Designing a small helical binder for a Massilia PAAR domain-containing protein

The site on this PAAR domain-containing protein from an unclassified Massilia poses a problem of mixed chemistry. Small hydrophobic side chains on its strands lie beside charged residues and a loop rich in cysteine and proline, so a binder must cover nonpolar surface without stranding polar groups. All structures and outcomes described here are computed, and none has been measured.

The target sequence is MPDRFYMTLGATTTAGGEVTSASSLTAIDGAAIALEGDTVSCPRCLSDGVIAPDGPRLDVAHEGRQYALDGDLCLCKCNPPPRLVAVQTRSGQRVEA

The starting binder, 85 residues long, is MSEEEYEELLKEAKRLIKKIYSDPELREFFRKKFGKHGDVYEYQFEIILNAESPEEFSSSQRAAMKFIYKQLSKLIEEYRREKSQ

A model of the two together, with the target as the first chain:
């Protein structure tokens, strides 16, 4: 069972935002997995943020960009920055603390 | 991370931000690299510069500072490589 789930296109943040780009070549239930630096809309601060990885993860990347996981940051003009919330719990990374 | 490690991280992040603000070529390189998201990064810079201790930060503010420090370290290294060619 994965410890951290992949973020996908259309998934949300703790501020009600939404992942609006997903640049990997892999999809779960038809929604592409997002990467570090992909765009997130934020209705709270009205800025377009970027996905900023936080926390343990496997050393894997797509073209030098880490795969986005639940709990990663939405780096926008909110303070504190919101966190990403996965919409699925079937696929992710098993990470050691 | 220990509180001591976060104290050092805050100090180092401020140093890198000030380096960017004090060097017009490096600041232009930063704006070019991050494009439309430059404003989001600069918002985080101001939060970091105005903090006196990491105790002022929530867990997500601390995580943002770590990410910013890593991105700025990479940026400056890339800048130095390009200037040396």
């Amino acid at each position: 069972m994965p410890d951290r789930f992949y973020m996908t296109l259309g998934a949300t943040t703790t501020a009600g935002g939404e992942v609006t780009s997903a640049s990997s070549l892999t999809a779960i239930d038809g929604a592409a997995i997002a990467l570090e630096g992909d765009t997130v809309s934020c209705p709270r601060c009205l800025s377009d943020g970027v996905i900023a990885p936080d926390g343990p993860r496997l050393d894997v990347a797509h073209e030098g960009r880490q795969y986005a996981l639940d709990g990663d940051l939405c780096l926008c003009k909110c303070n504190p920055p919101p966190r990403l919330v996965a919409v699925q719990t079937r696929s992710g990374q098993r990470v050691e603390a | 991370m220990s509180e001591e490690e976060y104290e050092e991280l805050l100090k180092e992040a401020k140093r890198l931000i000030k380096k960017i603000y004090s060097d017009p070529e490096l600041r232009e390189f930063f704006r070019k690299k991050f494009g439309k998201h430059g404003d989001v990064y600069e918002y985080q810079f101001e939060i970091i510069l105005n903090a006196e201790s990491p105790e002022e930060f929530s867990s997500s503010q601390r995580a943002a500072m770590k990410f910013i420090y890593k991105q700025l370290s990479k940026l400056i290294e890339e800048y130095r490589r390009e200037k040396s060619q």

Binder helix 3 runs from target Val50 past Leu75 to the loop at Cys76 to Asn79. Helix 4 reaches from target Pro80 and Pro81, across Leu73 and Ala52, to Glu36. Each round makes replacements in the working design, the highest ranked up to that point, and is compared with it.

The first round changes Ala63 to Lys in helix 4, and predicted affinity holds level. Alanine touches target Asp54 and Leu73; lysine forms a salt bridge with Asp54 but leaves Leu73. Contacts elsewhere with target Asn79 and Pro81 also disappear, perhaps offsetting the charge pair. Alanine stays.

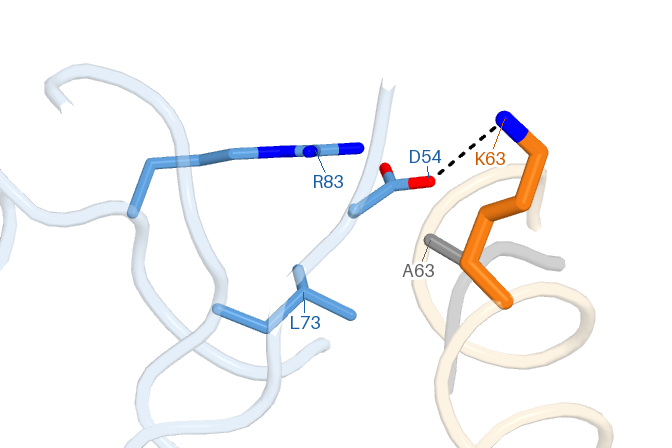
Ala63 to Lys near target Asp54, Leu73 and Arg83, with the old side chain gray, the new one orange and target residues blue. Throughout, dashed lines are the polar contacts of just the one model drawn; the text follows the consensus of the predictions, so the two can differ.

Round 2 combines Tyr43 to Glu in helix 3 with Ala64 to Met and Phe67 to Met in helix 4, and ranks far worse. Glutamate still touches target Lys77 but loses tyrosine's hydrogen bond to its backbone and the contact with Asn79. Met64 reaches target Leu75 and Pro81, which alanine only grazes, while Met67 keeps Ala52 and Pro53 but releases Leu75. Flexible chains may substitute poorly for the rings, though the effects cannot be separated.

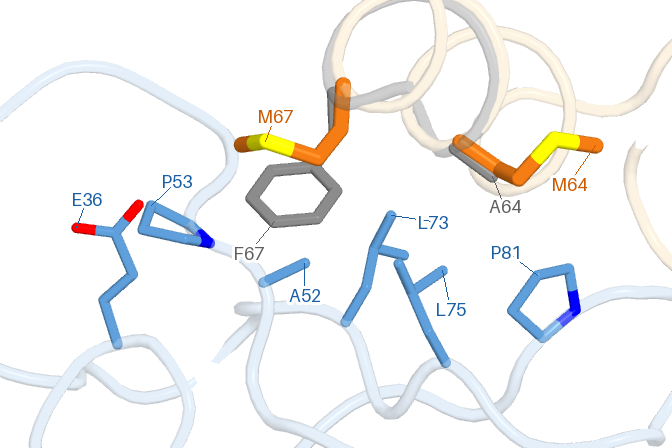
Phe67 to Met and Ala64 to Met, with target Ala52, Pro53, Leu75 and Pro81.

In round 3, Val40 to Asp in helix 3 is predicted to weaken binding. Valine rests against target Leu75 and Cys76. Aspartate keeps Cys76 and hydrogen bonds to target Ser47, but gives up Leu75. Despite new contacts elsewhere, a carboxylate is probably costly to bury here, particularly close to target Asp48.

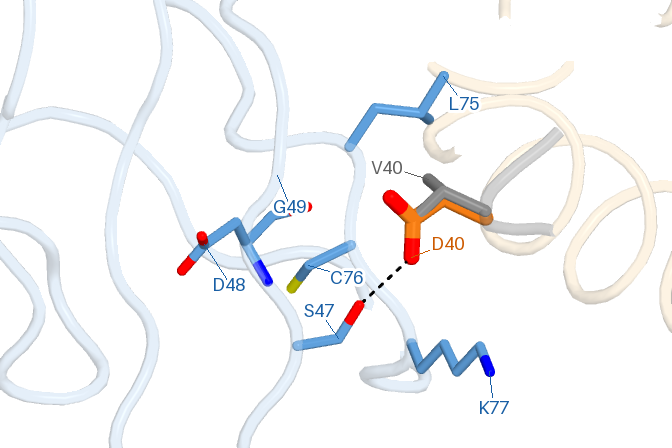
Val40 to Asp, with target Ser47, Asp48, Leu75 and Cys76.

Round 4 makes Gln44 to Asp in helix 3, Ser58 to Asp in the following loop, Ala64 to Phe and Phe67 to Leu. Predicted affinity falls steeply, and the binder cannot be placed reliably. Gln44 normally lies against target Leu75 and hydrogen bonds to the Cys76 backbone, whereas Ser58 only brushes Pro80. Aspartate is shorter than glutamine and has no side-chain donor, one possible cause among several.

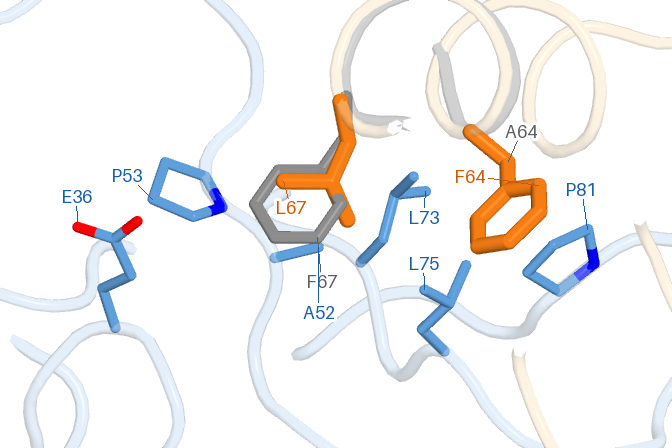
Phe67 to Leu and Ala64 to Phe, overlaid on the working design's pose near target Ala52, Leu73 and Leu75.

Tyr41 to Phe, Gln44 to Asp, Ala63 to Pro and Ala64 to Ser make up round 5, which ranks much worse. No dependable binding geometry emerges. Tyr41, in helix 3, has little contact with target Val50 to lose, so likelier suspects are the aspartate and a proline that could distort helix 4.

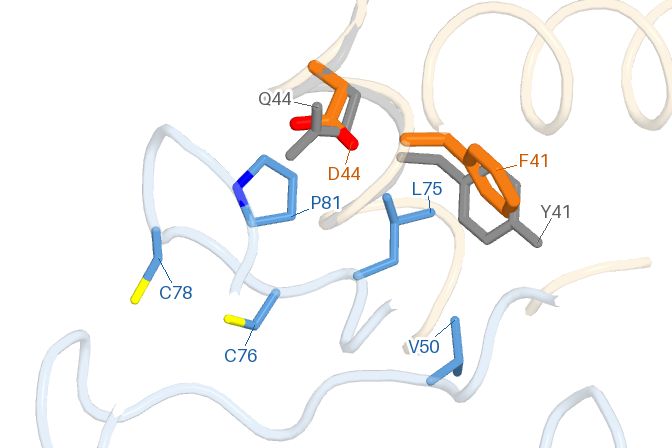
Gln44 to Asp and Tyr41 to Phe, overlaid on the working design's pose near target Val50, Leu75 and Cys76.

Round 6 brings Gly35 to Glu, Tyr43 to Ile and Ala63 to Lys, and is expected to reduce affinity greatly. The complex is too uncertain to interpret. Since Lys63 alone is neutral, suspicion falls on the other replacements or the combination. Isoleucine cannot make tyrosine's hydrogen bond, and Gly35, which has no lasting target contact, may help its loop turn.

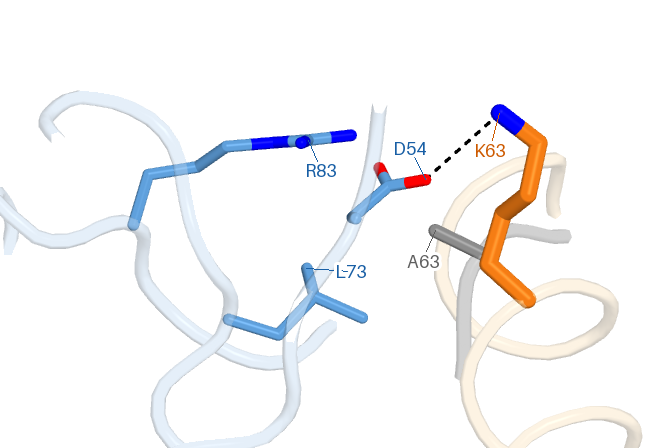
Ala63 to Lys, with target Asp54, Leu73 and Arg83.

With Tyr43 to Lys, Gln44 to Arg, Ala64 to Gly and Phe67 to Leu, round 7 is predicted to bind far more weakly. Its placement is unresolved. The new positive charges may be repelled by target Lys77, and glycine tends to loosen a helix.

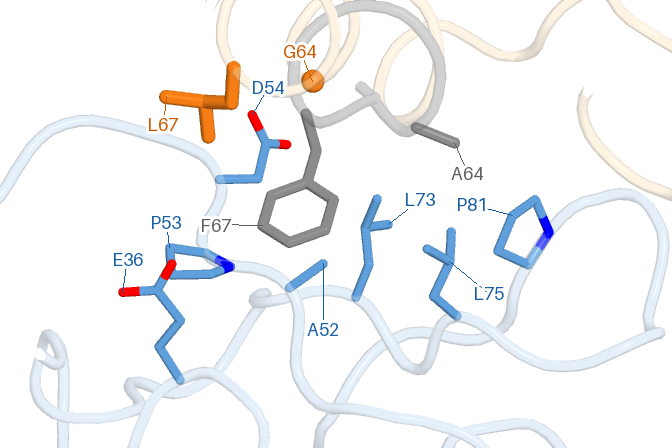
Phe67 to Leu and Ala64 to Gly, overlaid on the working design's pose near target Ala52, Pro53 and Leu75.

Round 8 tests Gln61 to Ile in helix 4 and ranks about the same. Glutamine hydrogen bonds to target Asn79 and touches Pro80; isoleucine keeps only Pro80. That hydrogen bond appears dispensable, or nonpolar contact compensates for it. The replacement is not kept.

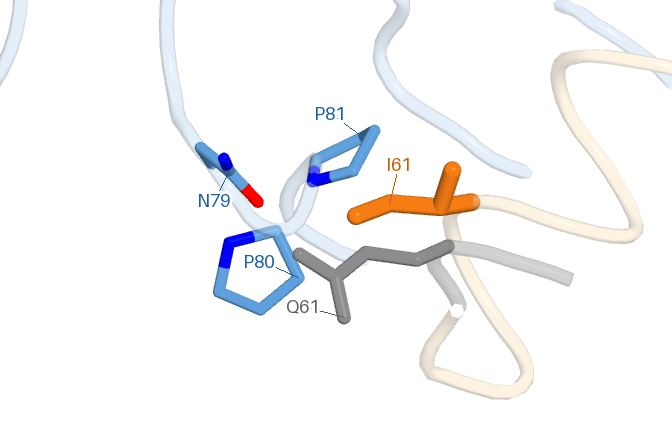
Gln61 to Ile, with target Asn79, Pro80 and Pro81.

Round 9 joins Val40 to Phe and Ile47 to Ala in helix 3 with Ala63 to Val, and predicted affinity falls sharply. Phe40 only skims target Asp48, Leu75 and Lys77, suggesting that the ring does not fit valine's space. Ala47 loses isoleucine's contact with target Asn79, while Val63 retains Asp54 and Leu73. The damage plausibly lies in helix 3.

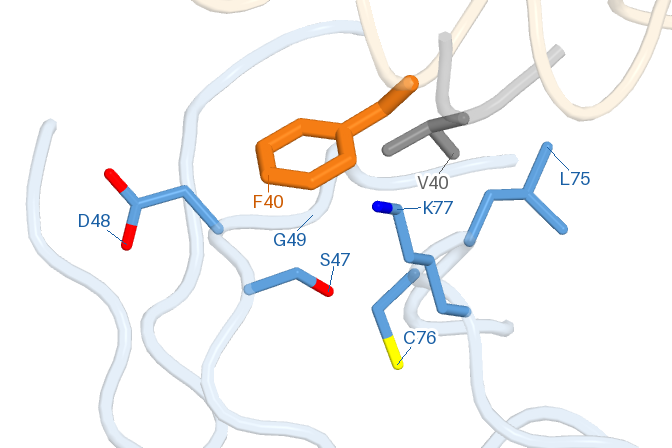
Val40 to Phe, with target Asp48, Leu75, Cys76 and Lys77.

Tyr43 to Phe, Ala63 to Ile and Phe67 to Lys follow in round 10, which ranks far worse. Without a trustworthy complex, the cause stays open. Position 43 loses only a hydroxyl, whereas position 67 brings a charge to the nonpolar patch of target Ala52, Pro53 and Leu75.

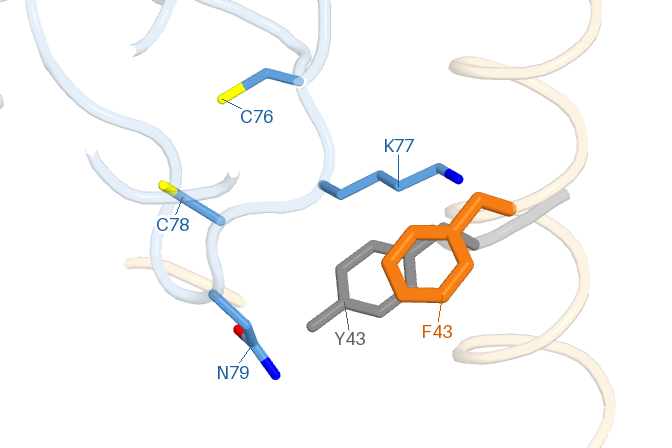
Tyr43 to Phe, with target Cys76 through Asn79.

Round 11 makes Val40 to Ile, Tyr43 to Met, Gln44 to Met and Phe67 to Arg, and is predicted to weaken binding severely. The binder finds no well-defined position. The methionines remove the polar groups facing the backbone of target Cys76 and Lys77, and arginine seems ill suited to the patch under Phe67.

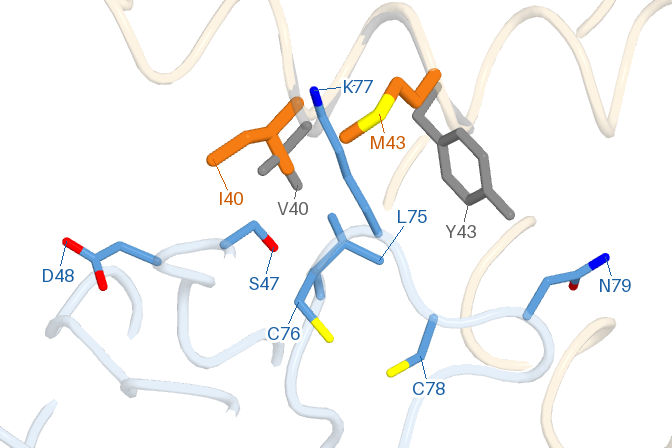
Val40 to Ile and Tyr43 to Met, overlaid on the working design's pose near target Leu75, Cys76 and Lys77.

Round 12 alters helix 4 with Ala64 to Pro, Ile68 to Leu and Gln71 to Arg, and predicted affinity falls a long way. Pro64 settles against target Leu73 and Leu75, and Leu68 meets Leu75 more fully. However, Arg71 loses glutamine's hydrogen bond to target Glu36 without forming a salt bridge, and contacts with Asn79 and Pro81 vanish. Strain from a proline within the helix may outweigh the added packing.

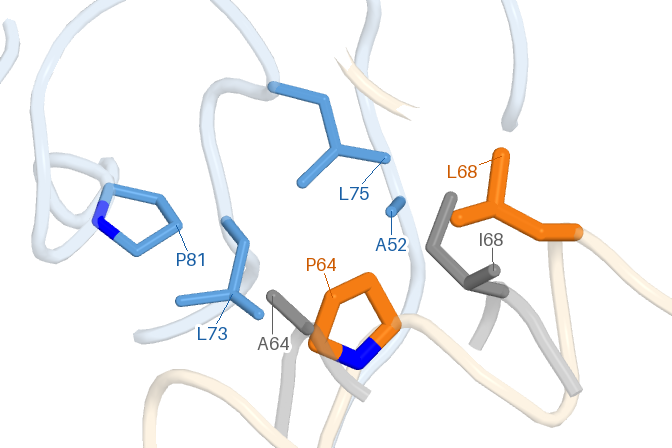
Ala64 to Pro and Ile68 to Leu, with target Leu73, Leu75 and Pro81.

In round 13, Tyr43 to Gln is expected to enhance affinity. Glutamine preserves the contact with target Lys77 and the hydrogen bond to its backbone, but leaves Asn79, and binder Gln44 loses its bond to Cys76. These contacts do not explain the gain. The variant becomes the working design.

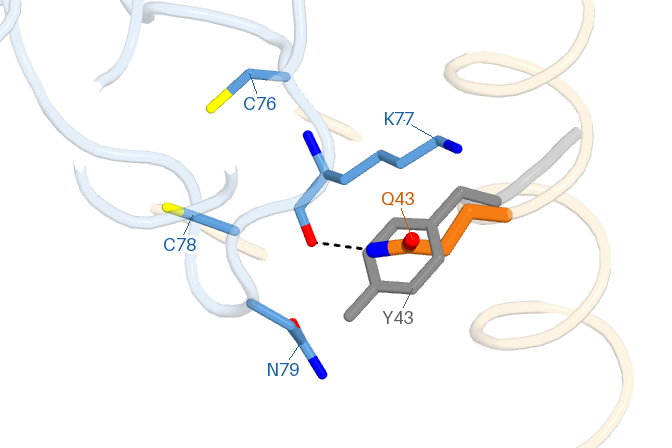
Tyr43 to Gln, with target Cys76 through Asn79.

Round 14 combines Gln43 to Phe with Gln61 to Asn and Glu82 to Leu, and predicted affinity rises. Phenylalanine gives up the backbone hydrogen bond but lies against target Lys77 and Cys78, while binder Gln44 now bonds to the backbone of Cys76 and Cys78. Asn61 keeps glutamine's contacts, and position 82, far along helix 4, stays clear of the target. A ring against the lysine's aliphatic stem may help, but no replacement is isolated. All three carry forward.

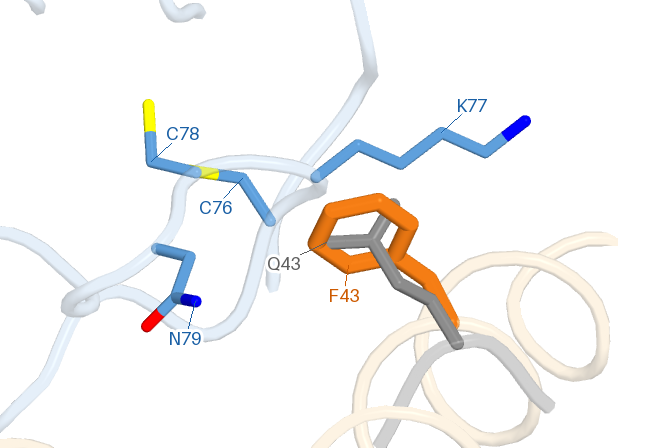
Gln43 to Phe, with target Lys77, Cys78 and Asn79.

Phe43 to Leu, Ser58 to Asn, Phe67 to Leu and Gln71 to Glu, in round 15, rank much worse. Leu43 loses target Cys78, Leu67 loses Pro53, and the backbone bonds made by binder Gln44 disappear. Asn58 touches target Pro80 as serine does, but Glu71 puts a negative charge beside target Glu36. Reduced coverage and repulsion may both contribute.

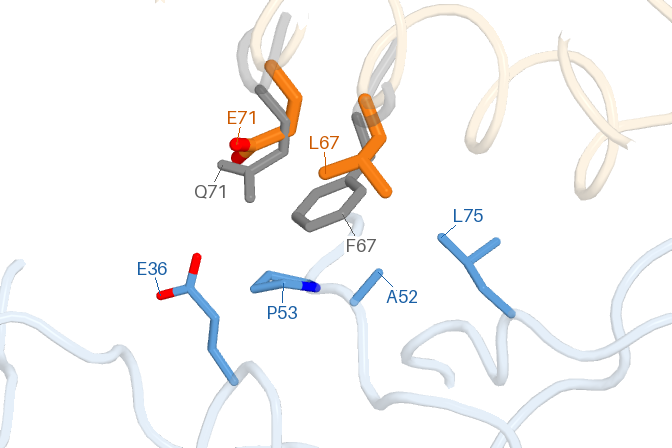
Phe67 to Leu and Gln71 to Glu, with target Glu36, Ala52, Pro53 and Leu75.

Round 16 makes His37 to Val and Val40 to Ala in helix 3, with Phe57 to Leu in the loop, and predicted affinity is essentially unchanged. Val37 meets target Asp48 and Val50 as histidine does, Ala40 keeps Cys76 but loses Leu75, and position 57 remains off the interface. New contacts with target Val50, Leu75 and Glu36 may balance those lost at Pro80 and Arg83. The set is not adopted.

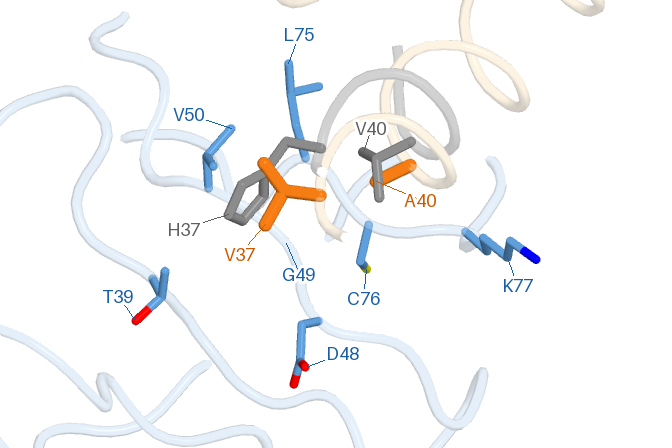
Val40 to Ala and His37 to Val, with target Asp48, Val50, Leu75 and Cys76.

Round 17 repeats His37 to Val, Val40 to Ala and Phe57 to Leu, adds Gln44 to His, and is predicted to bind more tightly. Histidine drops glutamine's bond to target Cys78, keeps the one to the Cys76 backbone and lies against Leu75. Val37 also reaches target Gly49. Only His44 distinguishes this from round 16, so it earns the credit in this background, probably by offering a flat face and a hydrogen bond together. All four replacements enter the working design.

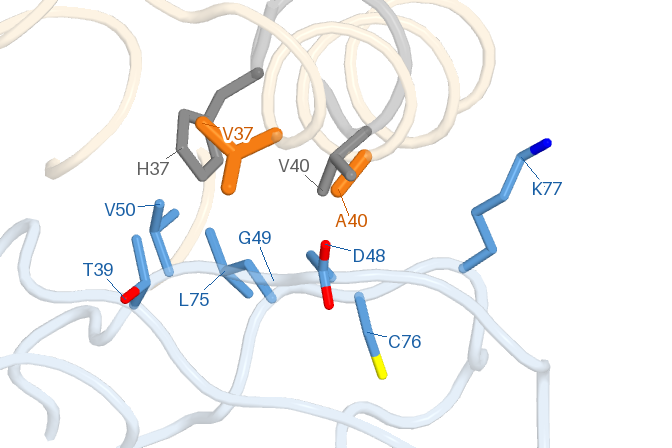
Val40 to Ala and His37 to Val, with target Asp48, Gly49, Val50 and Cys76.

In round 18, Val37 to Thr leaves the ranking about level. The similarly shaped threonine keeps target Asp48 and Val50 but loses Gly49, and its hydroxyl brings no evident benefit. Valine stays.

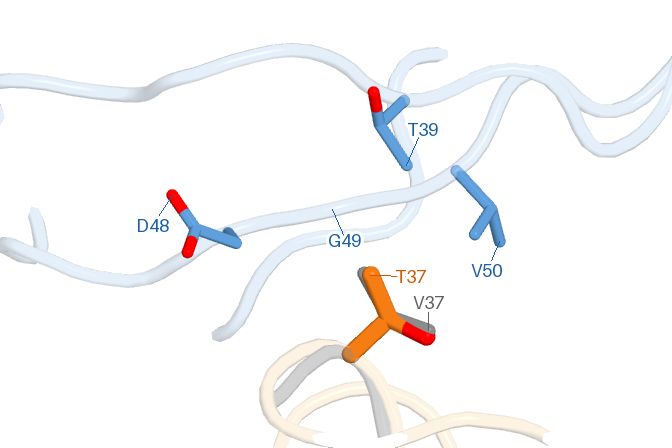
Val37 to Thr, with target Asp48, Gly49 and Val50.

The round 17 design is best overall, ranking far better than the start with a confidently modelled interface. It carries His37 to Val, Val40 to Ala, Tyr43 to Phe, Gln44 to His, Phe57 to Leu, Gln61 to Asn and Glu82 to Leu.

Its sequence is MSEEEYEELLKEAKRLIKKIYSDPELREFFRKKFGKVGDAYEFHFEIILNAESPEELSSSNRAAMKFIYKQLSKLIEEYRRLKSQ

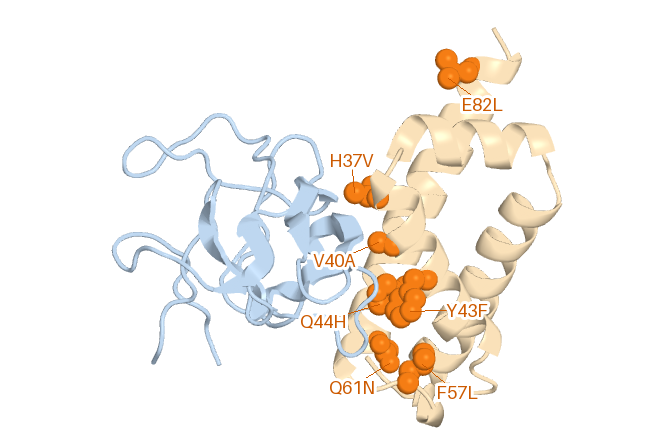
The whole final complex, with the target pale blue, the binder pale orange and side chains that differ from the start as orange spheres.

The predictions favor a binder that covers target Leu75 from both helices and engages the neighboring cysteine loop. On helix 3, they favor a small uncharged residue at 40, histidine at 44 against target Leu75 and the Cys76 backbone, and phenylalanine at 43 along Lys77 to Asn79, although glutamine also serves there. Binder Ile47 and Asn61 meet target Asn79, and positions 37, 61 and 63 tolerate some variety.

On helix 4, they favor keeping Ala64 small and Phe67 aromatic. That ring spans target Val50 through Pro53 and Leu75, with binder Lys70 pairing with target Glu36 nearby. Every variant altering 64 or 67 ranks far worse, though neither is ever changed alone. The clearest thing to avoid is aspartate at 40. On evidence from combined replacements only, the predictions also disfavor a bulky ring at 40, charge at 43, 44 or 67, an acid facing target Glu36, and proline within helix 4.